# Minibinder variants against a TfoX N-terminal domain-containing protein

The target is a bacterial TfoX N-terminal domain-containing protein.

Target sequence: MADDSFKNYVLDQLSTLPELRAKAMFGGVGLYQGARFFGILFAGRLYFKVSDNSRAAYVAHGMTPFTYTRGERTMTMSYYEVPVAVLDNREELIVWATQAIQAASTSAAKTPAKRPSRSASRRSRKG

Starting binder sequence: SEENMIEALEEMLEEVSDPRFKDFVEQLIPILRARANGEPYEALSGRDLIVAYMFVSDVDDEDPEYAKLIRRVIRYLQN

Computed backbone of the complex, before any changes:
């Protein structure tokens, strides 16, 4: 019950985003603008994708990243919990969501260094 | 089959450099092997599945074969 109410509240707060989609997924709800995944509802909390440029605001609010643990290692994902003060302020929430959508489109989406790309060498074509 | 999926994951690991993605992919192989052998294994938690979706969504446009493979493995393990 609380998860449905929280989901409905979050979707209402984000309702001015164009092409907002919410999809049930394993253990949570994925948030998309069009095809672009930018956030997740999990265990009654809202998480947004975070770039190097937007991280400081989350940390300043005392927020922590989404983590997972494998064996003795804890790995952090580039998704942070959205503070309640931001969630409850529609104008500010839309700003943070827009930053998350931009983070989804510009940075780690290119999965770095998996293979060298000849297009990435335009400045290094010098002998 | 589990063997085909394991081989494909091992090939993916040779090319992936992101340590978080690599670590996640490495956990799938022993689960698939244990299931293939009828041995006990730890099921993926809800949190593990969310992480899978984060990786799938991050790579789908750039490496759709990897995204498709991860989706296939997760779907298989949930049955």
């Amino acid at each position: 019950m609380a998860d449905d109410s929280f989901k409905n509240y979050v979707l209402d707060q984000l309702s001015t985003l164009p092409e907002l989609r919410a999809k049930a997924m394993f253990g949570g709800v994925g948030l998309y603008q069009g095809a672009r995944f930018f956030g997740i509802l999990f265990a009654g909390r809202l998480y947004f994708k975070v770039s190097d440029n937007s991280r400081a605001a989350y940390v300043a609010h005392g927020m922590t990243p989404f983590t997972y643990t494998r064996g003795e290692r804890t790995m952090t994902m580039s998704y942070y919990e959205v503070p309640v003060a931001v969630l409850d302020n529609r104008e500010e929430l839309i700003v943070w969501a827009t930053q998350a959508i931009q983070a989804a489109s510009t940075s780690a989406a290119k999965t770095p260094a998996k293979r060298p790309s000849r297009s990435a060498s335009r400045r290094s074509r010098k002998g | 089959s589990e063997e085909n999926m394991i081989e494909a994951l091992e090939e993916m690991l040779e090319e992936v450099s992101d340590p978080r993605f690599k670590d996640f992919v490495e956990q799938l192989i022993p689960i698939l092997r244990a299931r293939a052998n009828g041995e006990p294994y730890e099921a993926l938690s809800g949190r593990d599945l969310i992480v899978a979706y984060m990786f799938v969504s991050d790579v789908d446009d750039e490496d759709p074969e990897y995204a498709k493979l991860i989706r296939r493995v997760i779907r298989y393990l949930q049955n």

All structures and binding effects described here are computational predictions, not measurements.

## Binder helices 2, 3 and 4

The first variant combines R20Q, G46N, Y53V and I74L: a much better binder, by prediction. In binder helix 2, Arg20 packs against target Met75 and hydrogen-bonds with target Tyr68, Thr76 and Ser78, whereas Gln20 keeps only the bond to the Thr76 backbone. In helix 3, Asn46 rests on target Phe26 and Phe42, which glycine only grazes. Binder Val53 retains the tyrosine's contacts with target Met25 and Phe37 and adds Phe26. Position 74, in helix 4, has no lasting contact with either side chain.

Closer packing around target Phe26 may contribute, but no single swap can be credited. All four are carried forward in the best design so far.

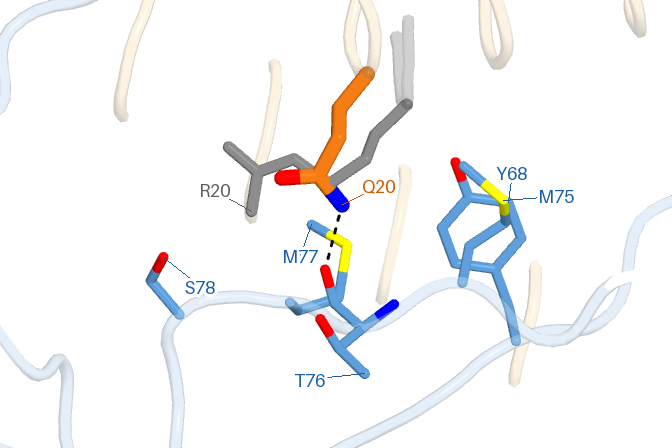
The R20Q swap near target Tyr68, Met75, Thr76 and Ser78, with the old side chain in gray, the new one in orange and target residues in blue. Only one of the repeated predictions is pictured each time, with dashes for its possible hydrogen bonds; the discussion ignores those that don't recur across predictions.

Binding after D23E, L49F, I50H and F55L together is predicted to be reduced. Binder Glu23 trades the aspartate's salt bridge with target Arg70 for one with Arg73. Binder Phe49 stays on target Phe26, and binder Leu55 stays on target Met77. Binder His50 hydrogen-bonds to the target's Phe26 backbone and still touches Ile40 and Phe42, but loses the isoleucine's contact with Phe66.

The binder also shifts, bringing its Phe24 against target Tyr68 and its Glu42 against target Arg70. A polar histidine among hydrophobic side chains is a plausible cost, though the four effects cannot be separated. None of these swaps is kept.

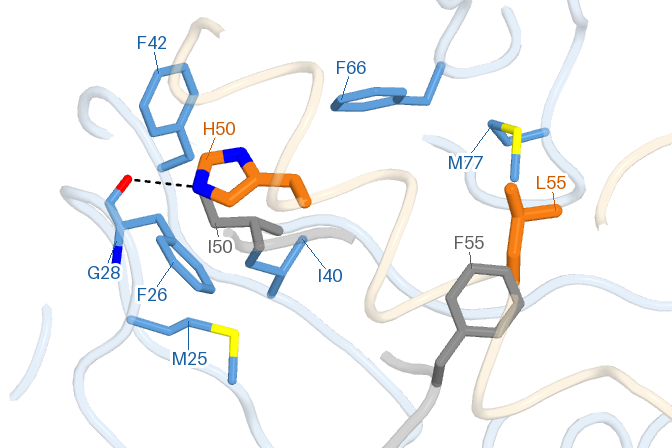
The I50H and F55L swaps, with target Phe26, Ile40, Phe42, Phe66 and Met77.

## The middle of helix 3 and the periphery

M54Q is a large predicted loss for binding. Binder Met54, in helix 3, lies against target Phe37, Phe66, Met77 and Tyr79. With glutamine, the complex cannot be modelled reliably, so there are no new contacts to compare. Glutamine is similar in length to methionine, which suggests that its polar amide is poorly suited to this largely hydrophobic site. Methionine stays.

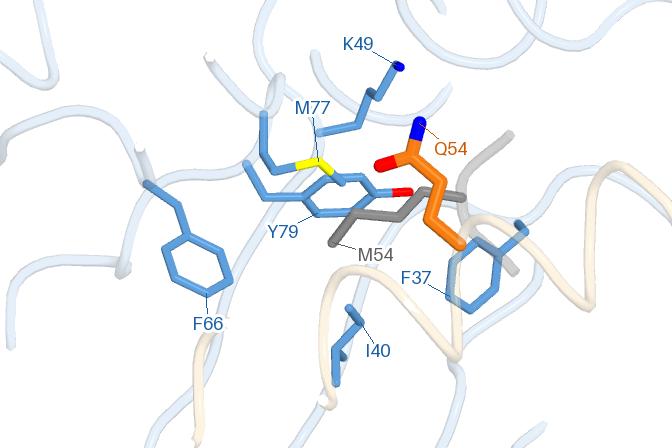
The M54Q swap, with target Phe37, Phe66, Met77 and Tyr79.

The next variant carries E15Q: essentially no change in predicted binding. Glu15, in binder helix 1, only brushes target Pro112 and Lys114, and glutamine has equally faint contact with target Ala113 and Pro116. The negative charge appears to matter little this far out on the interface, and the swap is not adopted.

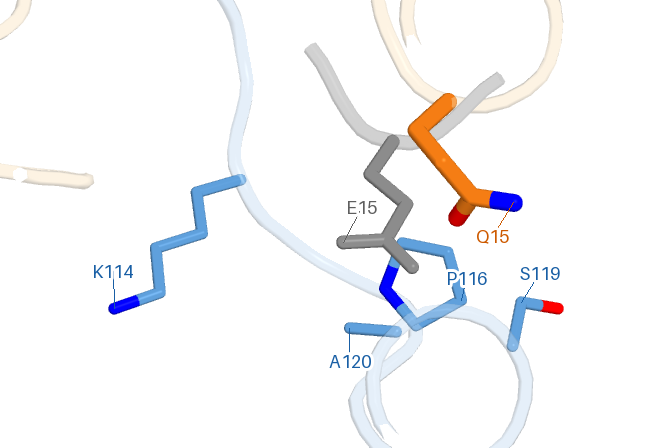
The E15Q swap, with target Lys114, Pro116, Ser119 and Ala120.

Binding after I50Y is expected to weaken. Binder Ile50 packs against target Ile40, Phe42 and Phe66. Tyrosine keeps the first two, reaches target Met25, Phe26 and Gly28, and hydrogen-bonds to the backbone of Met25, Gly28 and Val29. A salt bridge also appears between binder Asp63 and target Lys114.

Like histidine earlier, tyrosine gains backbone hydrogen bonding but gives up target Phe66. The site seems to prefer a well-fitted aliphatic side chain to a polar ring, even one with more contacts. Isoleucine is retained.

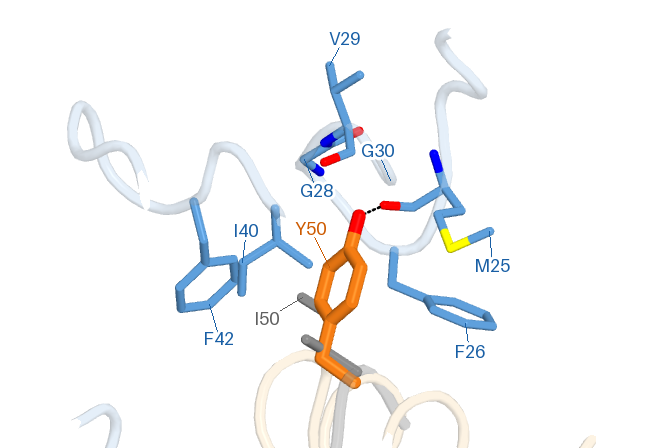
The I50Y swap, with target Met25, Phe26, Gly28, Val29, Ile40 and Phe42.

D61A is binding-neutral in the prediction. Asp61, late in binder helix 3, forms a salt bridge with target Arg36, while alanine makes no persistent contact. The bridge appears dispensable, perhaps because charges at an interface edge are nearly as well satisfied by water. The best design so far is unchanged.

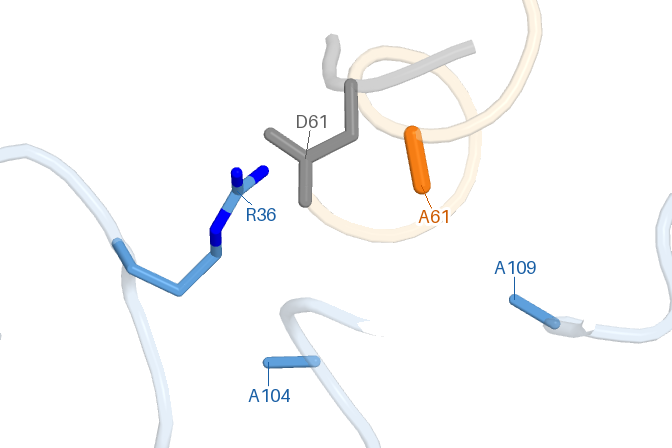
The D61A swap, with target Arg36, Ala104 and Ala109.

The same position takes D61T: again, about the same predicted binding. Threonine also gives up the bridge to target Arg36 and only skims target Ala108, while binder Tyr66 gains a contact with target Lys114. This second uncharged replacement supports the view that the bridge adds little. Neither replacement offers an advantage, so Asp61 remains.

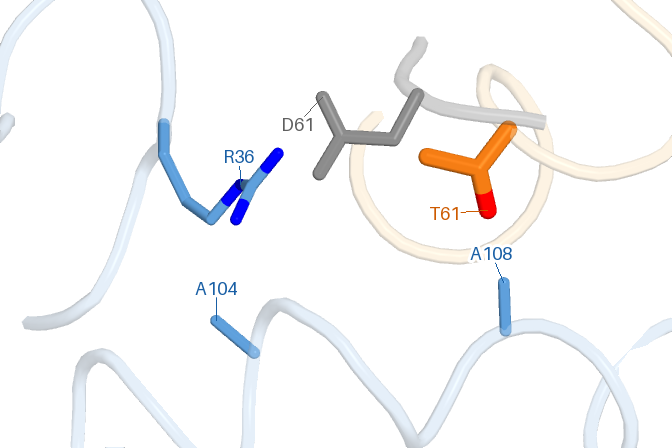
The D61T swap, with target Arg36, Ala104 and Ala108.

## Around target Tyr68 and Phe42

Binding after F55Y is predicted to improve. Phe55, in binder helix 3, packs against target Met77. Tyrosine preserves that contact and both packs against and hydrogen-bonds to target Tyr68, which binder Phe24 now touches as well. The added hydroxyl probably helps by engaging a polar partner without sacrificing the ring's packing. The swap joins the best design so far.

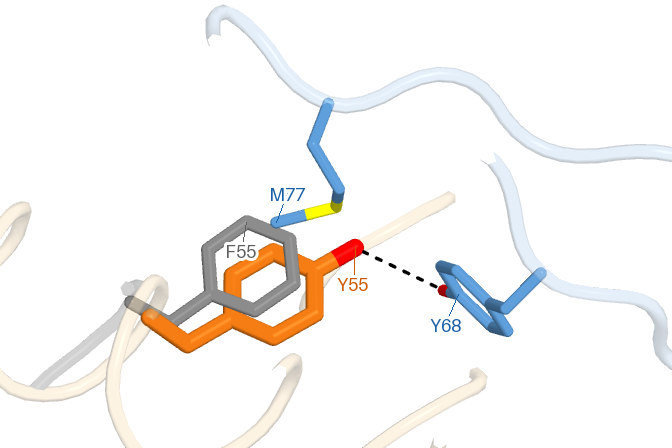
The F55Y swap, with target Tyr68 and Met77.

M54A is a major loss for modelled binding. Alanine removes most of the binder side chain that meets target Phe37, Phe66, Met77 and Tyr79, and no dependable binding arrangement emerges. Glutamine offers length but is polar, while alanine is nonpolar but short. Together they suggest that this site needs both reach and hydrophobicity, and Met54 is kept.

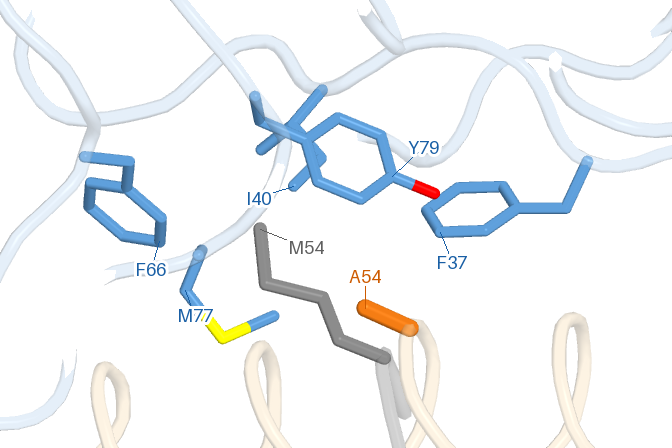
The M54A swap, with target Phe37, Ile40, Phe66, Met77 and Tyr79.

The next variant introduces R47Y: a much worse binder, as computed. Arg47, early in binder helix 3, lies against target Phe42, Phe66 and Tyr68 and hydrogen-bonds to the target's Thr67 backbone. Tyrosine has all the same partners, so its own contacts do not explain the result.

The surroundings do change. Binder Phe24 loses its packing on target Tyr68, binder Tyr55 loses its hydrogen bond to that residue, and binder Asp23 loses its salt bridge with target Arg70. New hydrogen bonds from binder Gln27 to Arg70 and from binder Asp48 to Tyr68 apparently do not compensate. The rigid ring may disturb a network that flexible arginine accommodates, and the swap is dropped.

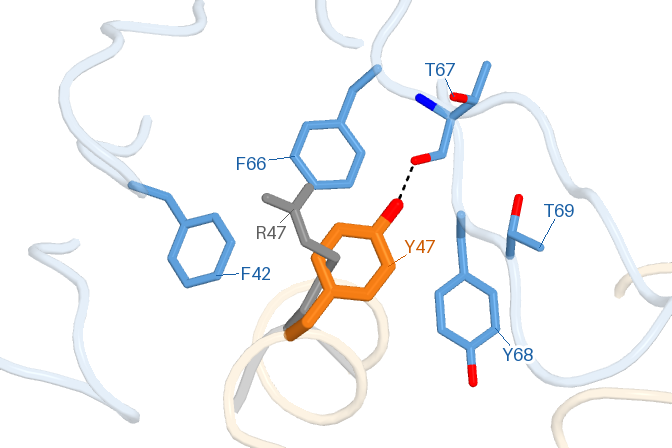
The R47Y swap, with target Phe42, Phe66, Thr67 and Tyr68.

Predicted binding after N46M falls sharply. Binder Asn46 rests on target Phe26, whereas methionine lies against target Gly27 and Phe42 instead. Binder Phe24 also loses contact with target Tyr68. The longer side chain may fit poorly at the start of helix 3, so added hydrophobicity need not help even beside aromatic residues. Asparagine stays.

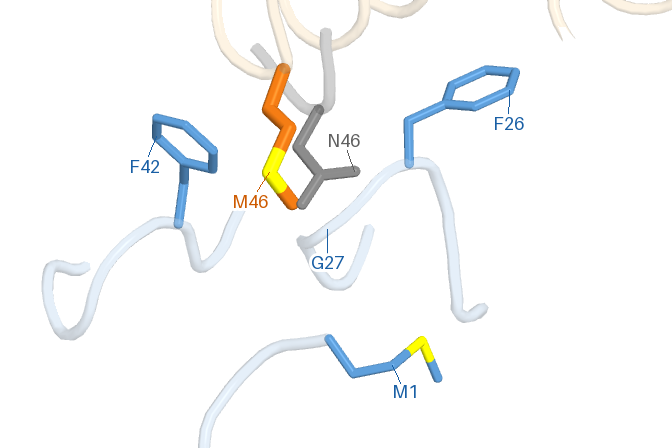
The N46M swap, with target Phe26, Gly27 and Phe42.

## Along helix 3 and beside the target's C-terminal region

E62P is expected to be a large loss for binding. Glu62, near the end of binder helix 3, packs against target Ala108 and Thr111 and hydrogen-bonds to the latter. Proline holds no stable contact, and the binder moves on the target. The bridge from binder Asp61 to target Arg36 breaks, while binder Asp23 gains contacts with target Arg70 and binder Asp58 hydrogen-bonds to target Tyr79.

Proline lacks both glutamate's reach and the backbone NH that supports a helix, and either could contribute. The variant is set aside.

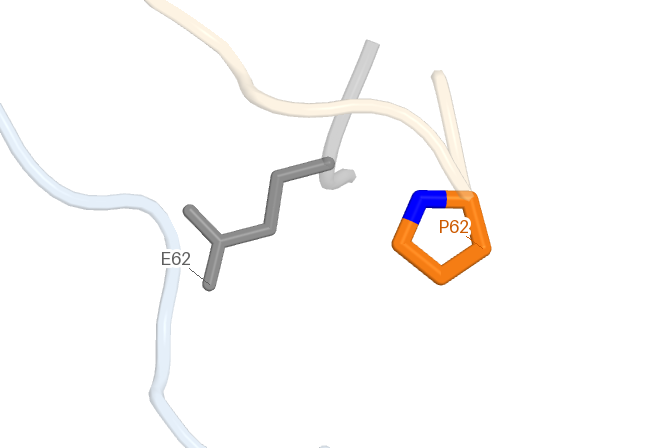
The E62P swap, with the old binder laid onto the new pose and no target residue close enough to be drawn.

One variant combines D48P, I50V, D61V and E62D, all in helix 3: a far worse binder, by prediction. Binder Pro48 packs against target Tyr68, which aspartate hardly reaches. Binder Val50 keeps target Ile40, Phe42 and Phe66 but loses the contact that isoleucine now makes with Phe26. Binder Val61 loses the bridge to target Arg36, and the shorter Asp62 no longer holds target Ala108 or Thr111.

The binder is displaced, and its Phe24 and Tyr55 both leave target Tyr68, where binder Gln27 takes over. Given the earlier swaps at position 61, that lost bridge is an unlikely main cause, but no swap is isolated here. All four are discarded.

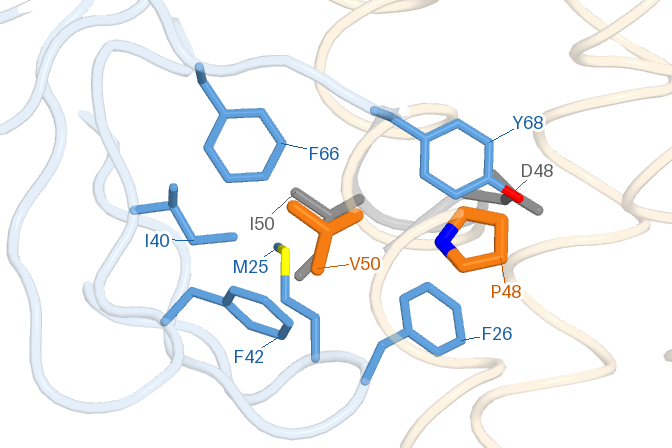
The I50V and D48P swaps, with target Phe26, Ile40, Phe42, Phe66 and Tyr68.

Binding after E15Y is predicted to stay about the same. In the best design so far, binder Glu15 makes only glancing contact with target Arg115, while tyrosine packs against target Pro116. That target segment is rich in polar and charged residues and may be too mobile to reward a new contact. Like glutamine, tyrosine is tolerated here but not adopted.

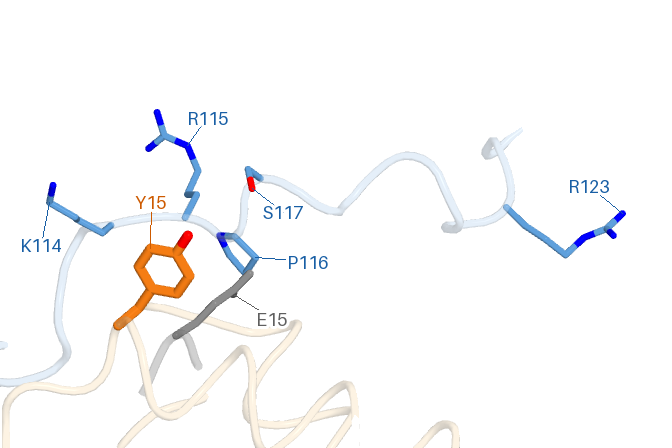
The E15Y swap, with target Lys114, Arg115 and Pro116.

S57W is a steep loss for computed binding. Ser57, in binder helix 3, sits against target Phe37 and hydrogen-bonds to its backbone. Tryptophan still touches Phe37 but exchanges that bond for packing and a hydrogen bond with target Tyr32. Elsewhere, binder Asp23 gains contact with target Met75, and binder Tyr55 loses its hydrogen bond to target Tyr68. The bulky ring probably crowds a place where the helix runs close to the target, so serine is retained.

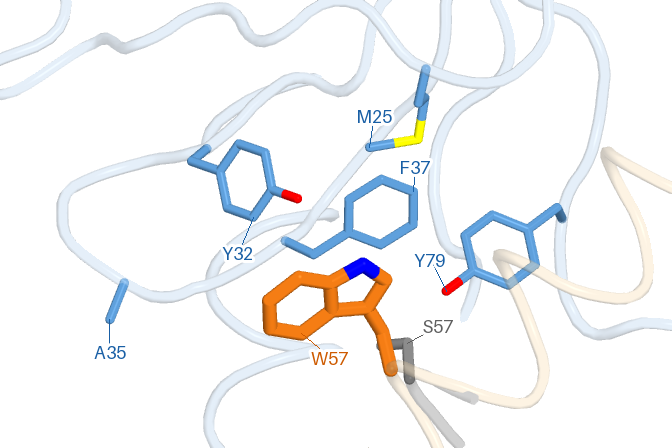
The S57W swap, with target Met25, Tyr32, Phe37 and Tyr79.

The adjacent position takes D58Y: a much weaker binder in the model. Binder Asp58 forms a salt bridge with target Lys49, while tyrosine packs against target Ala108 instead. The binder repositions, separating its Tyr55 from target Tyr68 and its Asp61 from target Arg36, although its Asp23, Gln27 and Asp48 gain contacts.

This salt bridge lies nearer the hydrophobic center than that of binder Asp61 and may matter more. The swap also adds bulk, however, so charge alone cannot be blamed. Aspartate stays.

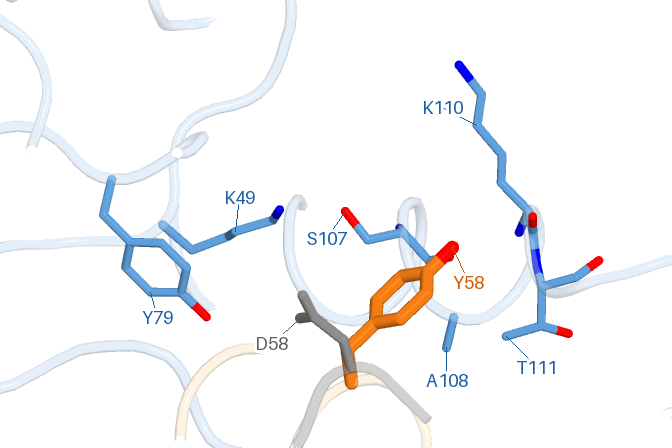
The D58Y swap, with target Lys49, Tyr79, Ala108 and Thr111.

Binding after V51A is expected to decline. Binder Val51, in helix 3, packs against target Phe66, Tyr68 and Met77, and alanine reaches only the last two. The contacts of binder Phe24 with target Tyr68 and of binder Asp61 with target Arg36 also disappear. Removing two methyl groups probably leaves a gap beside Phe66, and the swap is not kept.

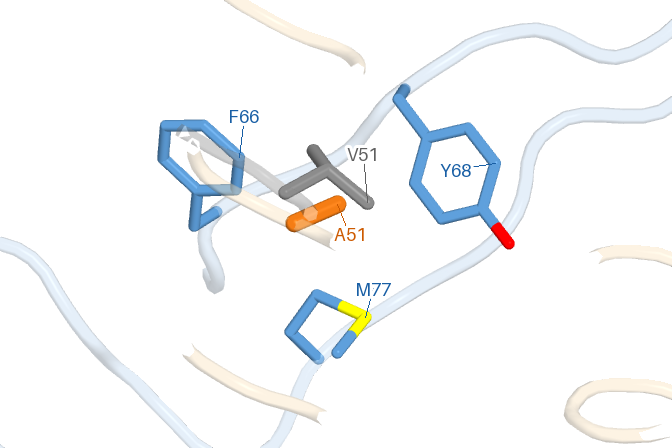
The V51A swap, with target Phe66, Tyr68 and Met77.

## Beside target Phe26 and Tyr68

L49K is a predicted gain for binding. In binder helix 3, leucine and lysine both pack against target Phe26, so the contacts do not account for the difference. One possibility is that lysine's hydrocarbon stem maintains the packing while its charged tip suits a partly exposed position. The swap becomes part of the best design so far.

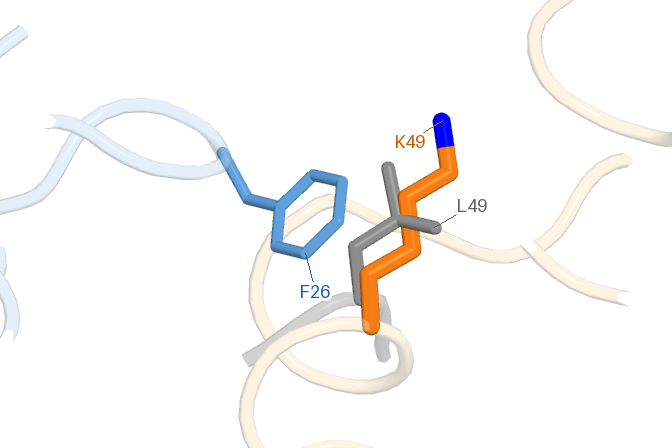
The L49K swap, with target Phe26.

The next variant carries F24M: a much worse binder, according to the prediction. Phe24, in binder helix 2, packs against target Tyr68, whereas methionine loses that contact and only brushes target Arg70. A flat aromatic ring seems to fit here in a way that a flexible hydrophobic chain does not, and it may also support the binder's own fold. Phenylalanine is retained.

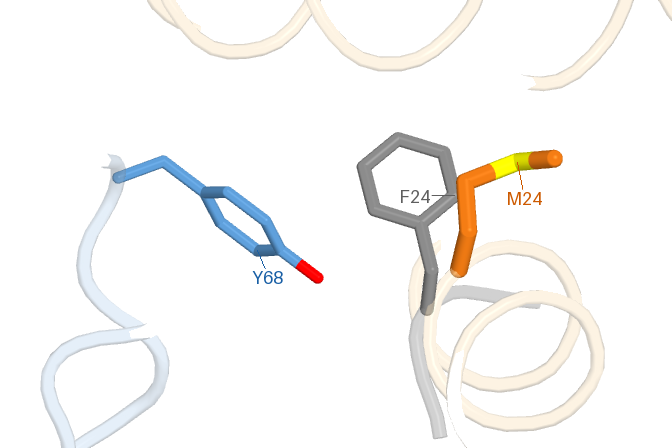
The F24M swap, with target Tyr68.

## The resulting complex

The best design overall carries R20Q, G46N, Y53V, I74L, F55Y and L49K. It is predicted to bind far better than the starting design, and its interface is modelled with confidence.

Final binder sequence: SEENMIEALEEMLEEVSDPQFKDFVEQLIPILRARANGEPYEALSNRDKIVAVMYVSDVDDEDPEYAKLIRRVLRYLQN

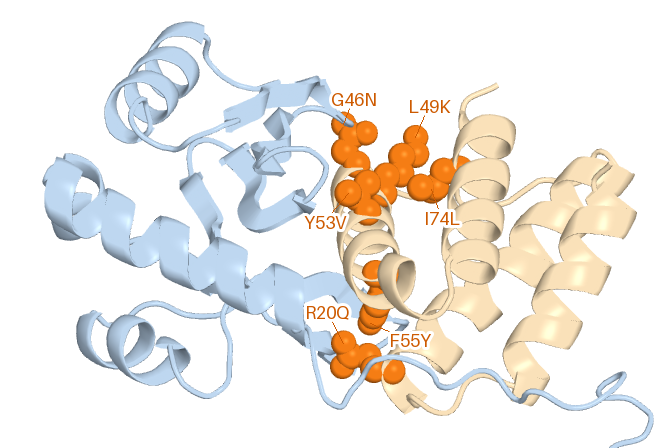
The whole final complex, with the target in pale blue, the binder in pale orange and the side chains that differ from the start as orange spheres.

## What the target wants from a binder

The predictions favor a helix with closely fitted nonpolar side chains laid across target Phe37, Ile40, Phe42, Phe66, Met77 and Tyr79. On the binder, position 54 calls for a long hydrophobic residue such as methionine. Ile50 and Val51 supply branched aliphatic packing, and both reach target Phe66.

Around target Tyr68, the predictions favor binder Phe24, a hydrogen-bonding Tyr55 and a flexible Arg47. Beside target Phe26, they favor binder Asn46 and Lys49, with Val53 supported only as part of a group of swaps. Farther along helix 3, the preferred residues are a small Ser57 against target Phe37, an acidic Asp58 opposite target Lys49, and Glu62 reaching target Thr111. Binder positions 15 and 61 appear tolerant.

The modelled results argue against shrinking the central hydrophobic residues or making them polar, adding bulk at binder positions 46, 57 or 58, and placing proline at 62. Extra contacts are expected to help chiefly when they preserve the existing fit around target Phe66 and Tyr68.